The target is a porin from Mycobacteriaceae.

Target sequence: MGLPNATHQASATAVKNIGAYISLHTDAGSTQITGSDEAAGITRKQTTWNAGAWNSGLGRFVYTGSEVNIPVAAGTIKGGGIWSAVSSGTFAGSDRFAGGDVIVAGTNGSIDVTPTVMG

Starting nanobody, numbered sequentially along the chain: QVQLVESGGGLVQAGGSLRLSCAASGRLSSIYQMGWFRQAPGKERDIVAAIFWSDGATYYADSVKGRFTISRDNAKNTVYLQMNSLKPEDTAVYYCNAIDRKVTMGGLLGSWGQGTQVTVSS

Predicted starting complex, target first:
């Protein structure tokens, strides 16, 4: 039995309310529950969540955040994460990038991230 | 924006070679990185090799260093993956991608094409 749309929205809203600080992550495994794979030397950037909308193709309520630019040193970046604060704070979770891993070379790299939260 | 067509896969014995091609068309001026990913059954899709569009620098996953070579032909807007000394563990569907540093967290993986199968028999 599926969940009503209002229940999906409540779930997404609970996660979205944990925070709006976006990080970059070097591991994409399903066991990433602490955020310890956060890329070294980044500064989390604050997104602004939109009002949210139902996505019938996914069967989920989706919040999309404003795009943020996150400078990052050389490395393989597999996804993004969400935190309650710019440093420390509560880890809300992470997801792989939809288009696959980004390889950053050299000292002036950055990634433009559009974050999403779904319920 | 960018259309990508993978080709060149097939069945090969261990120790053999294959060359994959990825023809790119569309809005090419925004590309930061083109690369090859692979996905074996029950595994996550992982990067294999990449080439940076501005200067042609290359990246290789540790498991393929020394055996695989990524290159591009700017006149044909095509990226190649030369795969030598193939091993059974290289068996996977291989996907090409192009990235402009604008990424989205989460969502469906369905923006990937069909890929090209590489099967390495022992």
């Amino acid at each position: 039995m599926g969940l009503p749309n209002a229940t999906h929205q409540a779930s997404a809203t609970a996660v979205k309310n944990i925070g709006a600080y976006i990080s970059l992550h070097t591991d994409a495994g399903s066991t990433q529950i602490t955020g310890s794979d956060e890329a070294a030397g980044i500064t989390r950037k604050q997104t602004t969540w939109n009002a949210g909308a139902w996505n019938s193709g996914l069967g989920r309520f989706v919040y999309t955040g404003s795009e943020v630019n996150i400078p990052v040193a050389a490395g393989t970046i597999k996804g993004g994460g969400i935190w309650s604060a710019v440093s420390s704070g509560t880890f809300a979770g992470s997801d792989r990038f939809a288009g696959g891993d980004v390889i950053v070379a050299g000292t002036n790299g950055s990634i433009d991230v559009t974050p999403t939260v779904m319920g | 924006q960018v259309q990508l067509v993978e080709s060149g896969g097939g069945l090969v014995q261990a120790g053999g070679s294959l060359r994959l091609s990825c023809a790119a068309s569309g809005r090419l001026s925004s590309i930061y990185q083109m690369g090859w990913f692979r996905q074996a059954p029950g595994k996550e899709r992982d990067i294999v090799a990449a080439i940076f569009w501005s200067d042609g620098a290359t990246y290789y996953a540790d498991s393929v260093k020394g055996r695989f070579t990524i290159s591009r032909d700017n006149a044909k807007n095509t990226v190649y993956l030369q795969m030598n000394s193939l091993k059974p563990e290289d068996t996977a569907v291989y996907y090409c991608n192009a990235i402009d540093r604008k990424v989205t967290m989460g969502g469906l993986l369905g923006s990937w094409g069909q890929g090209t199968q590489v099967t390495v028999s022992s």

All structures and binding effects described here are computed, and none is measured.

## Mutant 1

Q: Would changing the starting binder by F to Y at position 52 and G to R at position 106 improve predicted binding?

A: No, it is a large setback. In the baseline, F52 in CDR2 rests on target I103 and A105, while G106 in CDR3 makes a backbone hydrogen bond with target R96. The mutant has no reliable modelled pose. Arginine may crowd a spot suited to glycine, but the two changes cannot be separated.

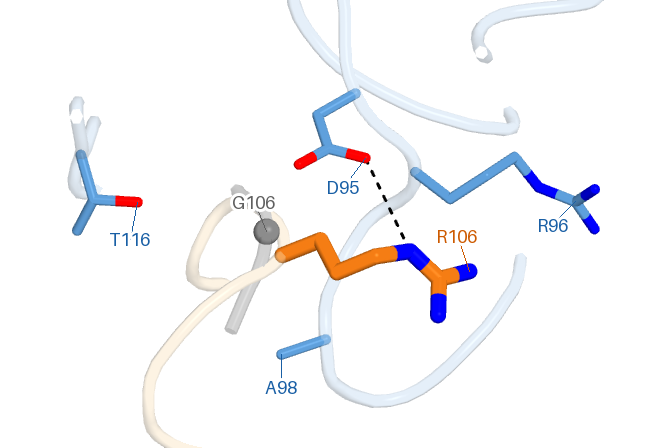
G to R at binder position 106 near target R96 and T116, with the old side chain gray, the new one orange and target residues blue. The close-ups each come from a single predicted structure, whose polar contacts are dashed; the text goes by what most predictions agree on, which may be fewer bonds.

## Mutant 2

Q: Is the binder predicted to attach better after F to L at position 52, I to T at position 99 and L to E at position 108?

A: Yes, far better, and this becomes the baseline. Yet all three positions loosen their contact: L52 with target I103 and A105, T99 with target V102, and E108 with target L58. Binder Y32 does gain packing on target V102, but the contacts do not explain so large a gain, and no single change can take the credit.

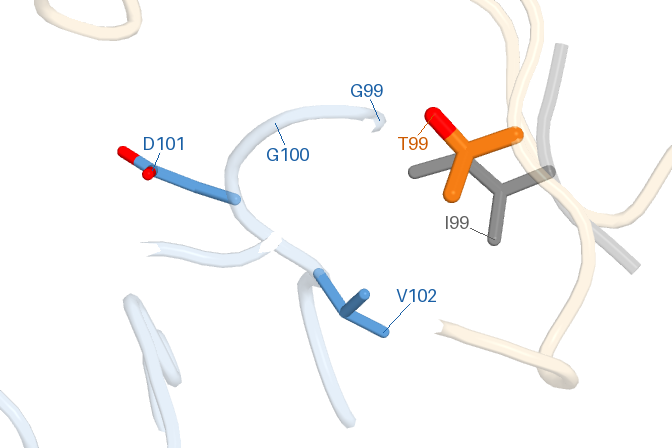
I to T at binder position 99, beside target D101 and V102.

## Mutant 3

Q: Does predicted binding survive R to Y at position 101, G to P at position 106 and G to N at position 110?

A: No, it weakens greatly. In the baseline, these CDR3 residues supply hydrogen bonds from R101 to target S110 and D112, and from G106 to target R96, while G110 only grazes the surface. The mutant cannot be placed with confidence. Proline lacks a backbone NH and restricts the loop, which may contribute.

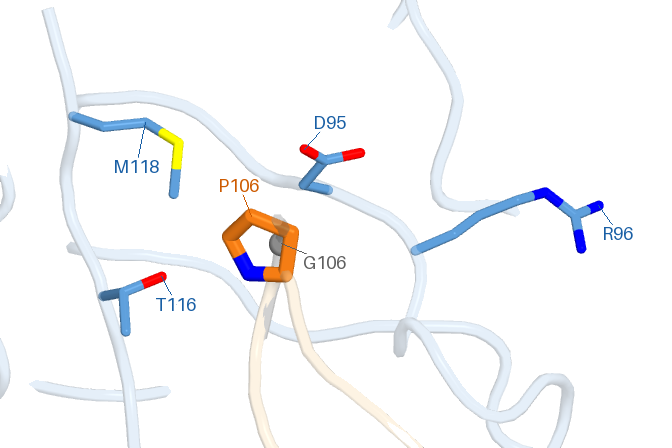
G to P at binder position 106, near target D95, R96 and T116.

## Mutant 4

Q: How does G to L at position 106 alter the modelled interaction?

A: It is greatly diminished. Leucine packs on target T116 and M118, but the backbone bond to target R96 disappears. Neighbouring binder M105 loses target G81, I82 and V113 while gaining D95. This change stands alone, and suggests that a side chain here displaces the loop at a cost that extra hydrophobic contact cannot repay.

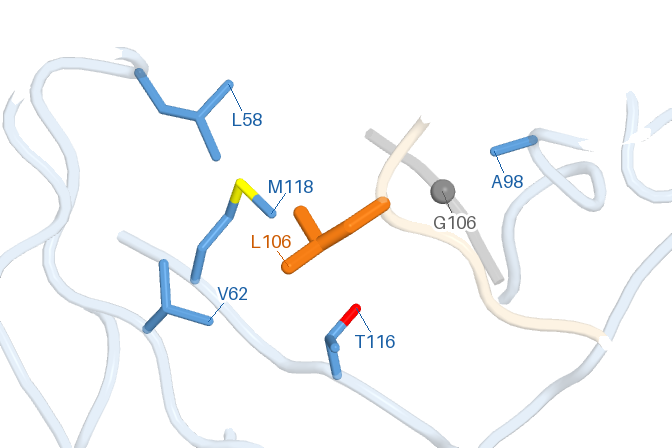
G to L at binder position 106 near target T116 and M118, with the old binder laid onto the new pose.

## Mutant 5

Q: Would L to F at position 52, Y to F at position 59 and T to S at position 104 improve on the baseline?

A: No, a large setback is predicted. F52 regains its packing on target I103 and A105, F59 still lies against I103, and S104 keeps the backbone bond with target A98. The losses are in the binder's framework: D46 gives up its salt bridge with target K78, and I47 its packing on target D101. Which change causes this is unclear.

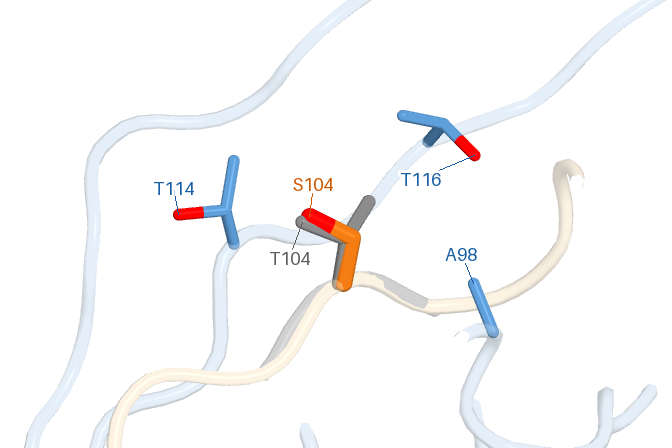
T to S at binder position 104, near target A98, T114 and T116.

## Mutant 6

Q: Does the binder attach better after G to S at position 107?

A: Yes, it is predicted to attach better, and the serine is carried forward. Glycine only brushes target M118, whereas serine hydrogen-bonds to target D95 through both side chain and backbone, and pairs with the backbone of R96. A small hydroxyl suits the acidic partner and probably anchors the loop. Binder E108 also gains a salt bridge with target R60.

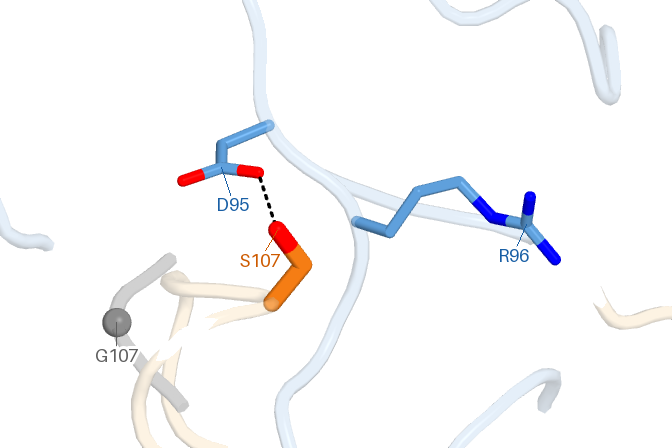
G to S at binder position 107 beside target D95 and R96, with the old binder laid onto the new pose.

## Mutant 7

Q: Does binding survive Y to Q at position 59, N to F at position 97 and L to V at position 109?

A: No, it is expected to weaken sharply. In the baseline, Y59 hydrogen-bonds to target T76 and packs on I103, N97 bonds to the backbone of target G99, and L109 covers target L58 and M118. No dependable pose emerges for the mutant. Phenylalanine cannot make asparagine's side-chain bond and valine has less reach, so several losses may add up.

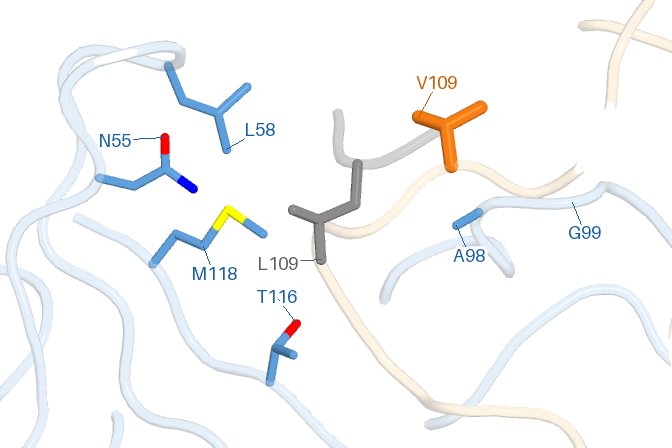
L to V at binder position 109 near target L58 and M118, with the mutant laid onto the earlier design's pose.

## Mutant 8

Q: What do G to N at position 106 and E to P at position 108 do to the predicted interaction?

A: They diminish it greatly. N106 reaches target D95, T116 and M118 but loses the backbone bond with R96. P108 packs on target L58 and cannot form the salt bridge with R60. Between them, binder S107 loses its hydrogen bonds to target D95 and R96, suggesting that this stretch depends on a precise backbone shape.

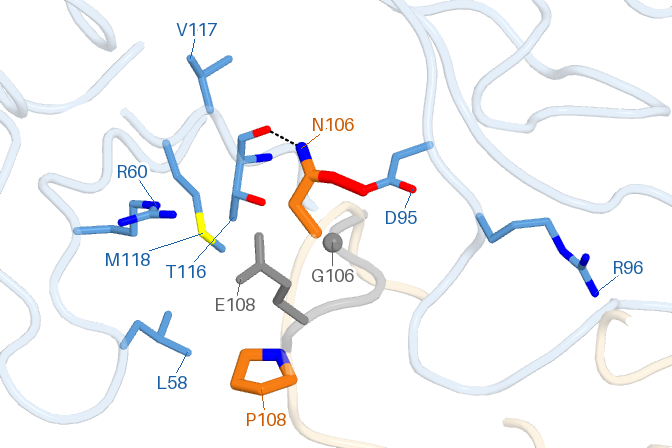
G to N at binder position 106 and E to P at position 108, near target R60, D95 and R96.

## Mutant 9

Q: Would Y to L at position 32 and K to Y at position 102 give a better design?

A: No, the prediction is a major setback. Baseline Y32, in CDR1, packs on target V102 and bonds to the backbone of I103, while K102 forms salt bridges with target E67 and D112. The mutant's position on the target is uncertain. Losing a hydroxyl and a well-matched positive charge could each hurt.

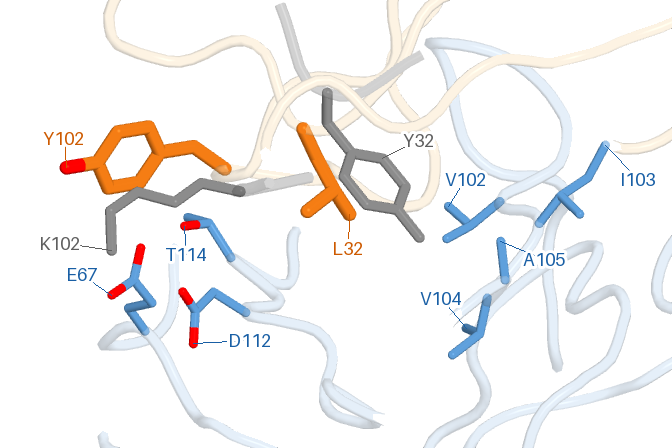
Y to L at binder position 32 and K to Y at position 102, with target E67, V102, I103 and D112.

## Mutant 10

Q: Is attachment expected to improve after M to V at position 34 and T to I at position 104?

A: Yes, it improves, and both changes join the baseline. Position 34 has no lasting target contact before or after. I104 keeps the backbone bond with target A98 and adds nonpolar packing on it, while binder M105 trades target F97 and V113 for G81, S94 and D95. The added packing is a plausible cause, though V34 could act indirectly.

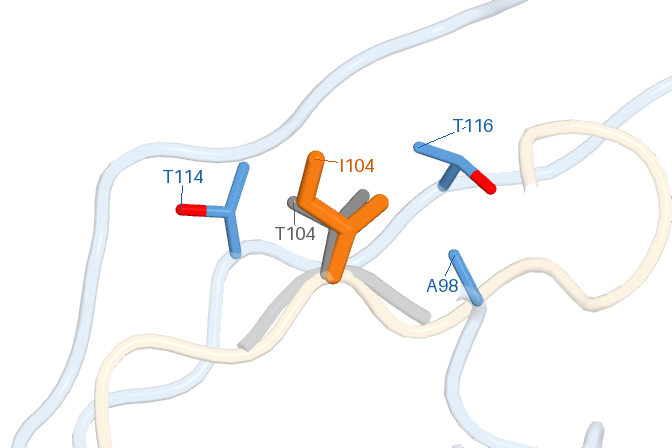
T to I at binder position 104, near target A98, T114 and T116.

## Mutant 11

Q: Does modelled binding stay intact with Y to V at position 59, E to G at position 108 and S to E at position 111?

A: No, it weakens. V59 still packs on target I103 but cannot hydrogen-bond to T76. G108 loses the salt bridge with target R60 and most contact with L58. Position 111 gives up only a faint touch on target A98, so the two lost polar links seem the likelier cause.

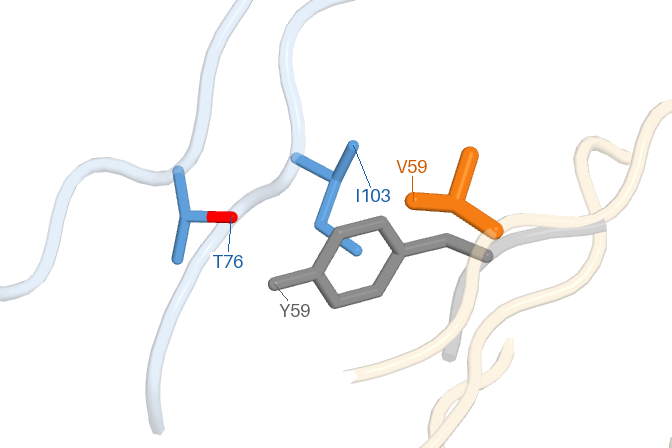
Y to V at binder position 59, beside target T76 and I103.

## Mutant 12

Q: How do Y to M at position 59 and I to V at position 104 affect the interaction?

A: They are predicted to diminish it. Methionine preserves packing on target I103 but lacks the hydroxyl for T76. Valine, one carbon shorter than isoleucine, keeps the backbone bond with target A98 but no longer packs on it. Either loss could matter.

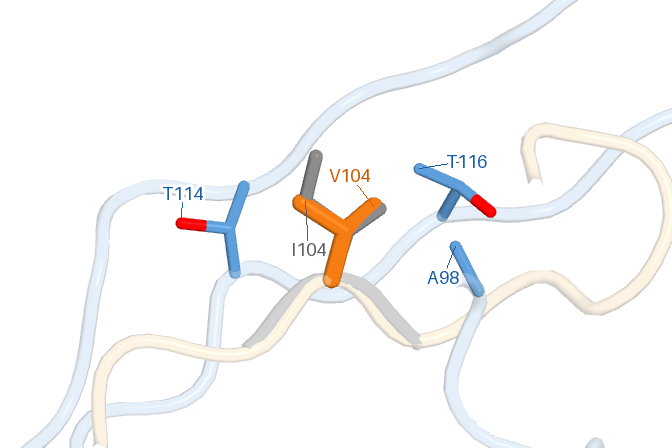
I to V at binder position 104, near target A98, T114 and T116.

## Mutant 13

Q: Would K to L at position 102 and V to I at position 103 improve predicted binding?

A: No, it is a large setback. Uncharged L102 loses the salt bridges with target E67 and D112. Binder I103 keeps its backbone bonds with target D112 and T114, but shifts some packing from V113 to V102. Binder N97 and W112 also lose bonds to the target backbone. The missing charge is a likely contributor, though it is not tested alone.

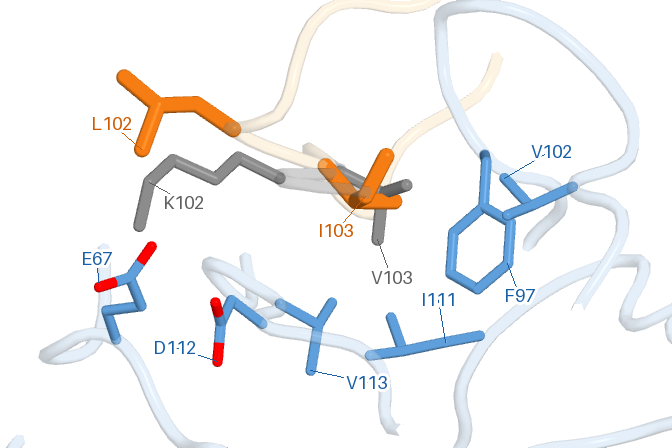
K to L at binder position 102 and V to I at position 103, with target E67, F97 and D112.

## Mutant 14

Q: Does the binder attach better with T to S at position 99, M to F at position 105 and S to R at position 111?

A: No, it is expected to attach less well. Positions 99 and 111 stay at the fringe of the interface. F105 keeps methionine's backbone bonds and adds target I22, F97 and V113, but loses S94. Nearby, binder I104 loses packing on target A98, and S107 on R96. The rigid ring may fill its pocket at its neighbours' expense.

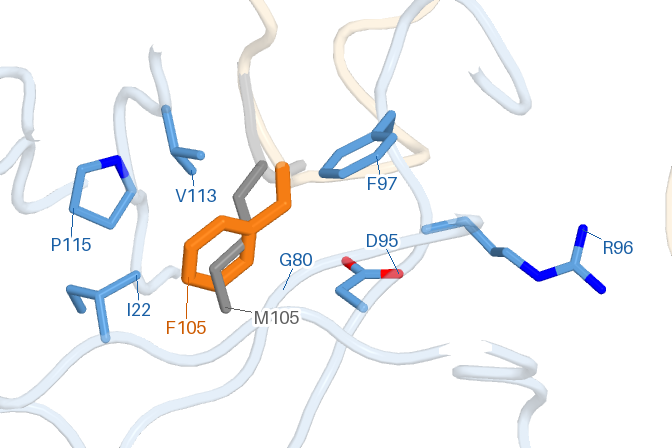
M to F at binder position 105, among target I22, G80, F97 and P115.

## Mutant 15

Q: Does binding survive E to W at position 108 and G to M at position 110?

A: No, predicted binding weakens. W108 spreads over target L58, V62, T116 and M118 but forfeits the salt bridge with R60. M110 packs on target A98, which glycine only grazed, while binder I104 loses its packing there. Added bulk seems a poor trade for the existing fit.

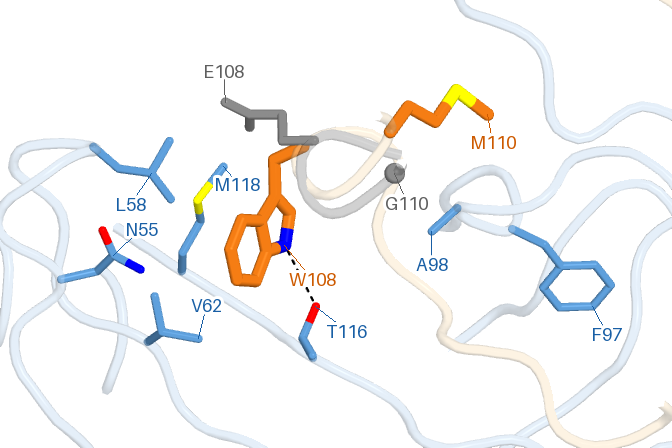
E to W at binder position 108 and G to M at position 110, near target L58, A98 and M118.

## What the target wants

The best design is mutant 10, predicted to bind far better than the start, with a confidently modelled interface. It carries V34, L52, T99, I104, S107 and E108.

Final sequence: QVQLVESGGGLVQAGGSLRLSCAASGRLSSIYQVGWFRQAPGKERDIVAAILWSDGATYYADSVKGRFTISRDNAKNTVYLQMNSLKPEDTAVYYCNATDRKVIMGSELGSWGQGTQVTVSS

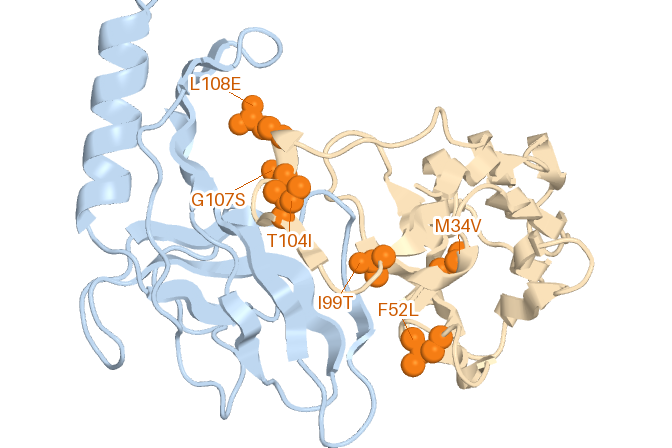
The final complex, with the target pale blue, the binder pale orange and side chains that differ from the start as orange spheres.

The predictions favor a CDR3 that pairs its backbone with target D112, T114 and T116 on one side and R96 and A98 on the other. Within that loop, they favor a positive K102 for target E67 and D112, hydrophobic residues at 103 to 105, glycine at 106, a small hydroxyl at 107 for target D95, and an acidic E108 for target R60. Outside it, binder Y32 and Y59 combine packing on target I103 with hydrogen bonds, and framework E44 and D46 meet target R96 and K78.

The predictions argue most clearly against a side chain at 106. They also disfavor losing the salt bridges or the Y59 hydroxyl, and adding aromatic bulk at 105 or 108, although these lessons come from combined changes and are less certain.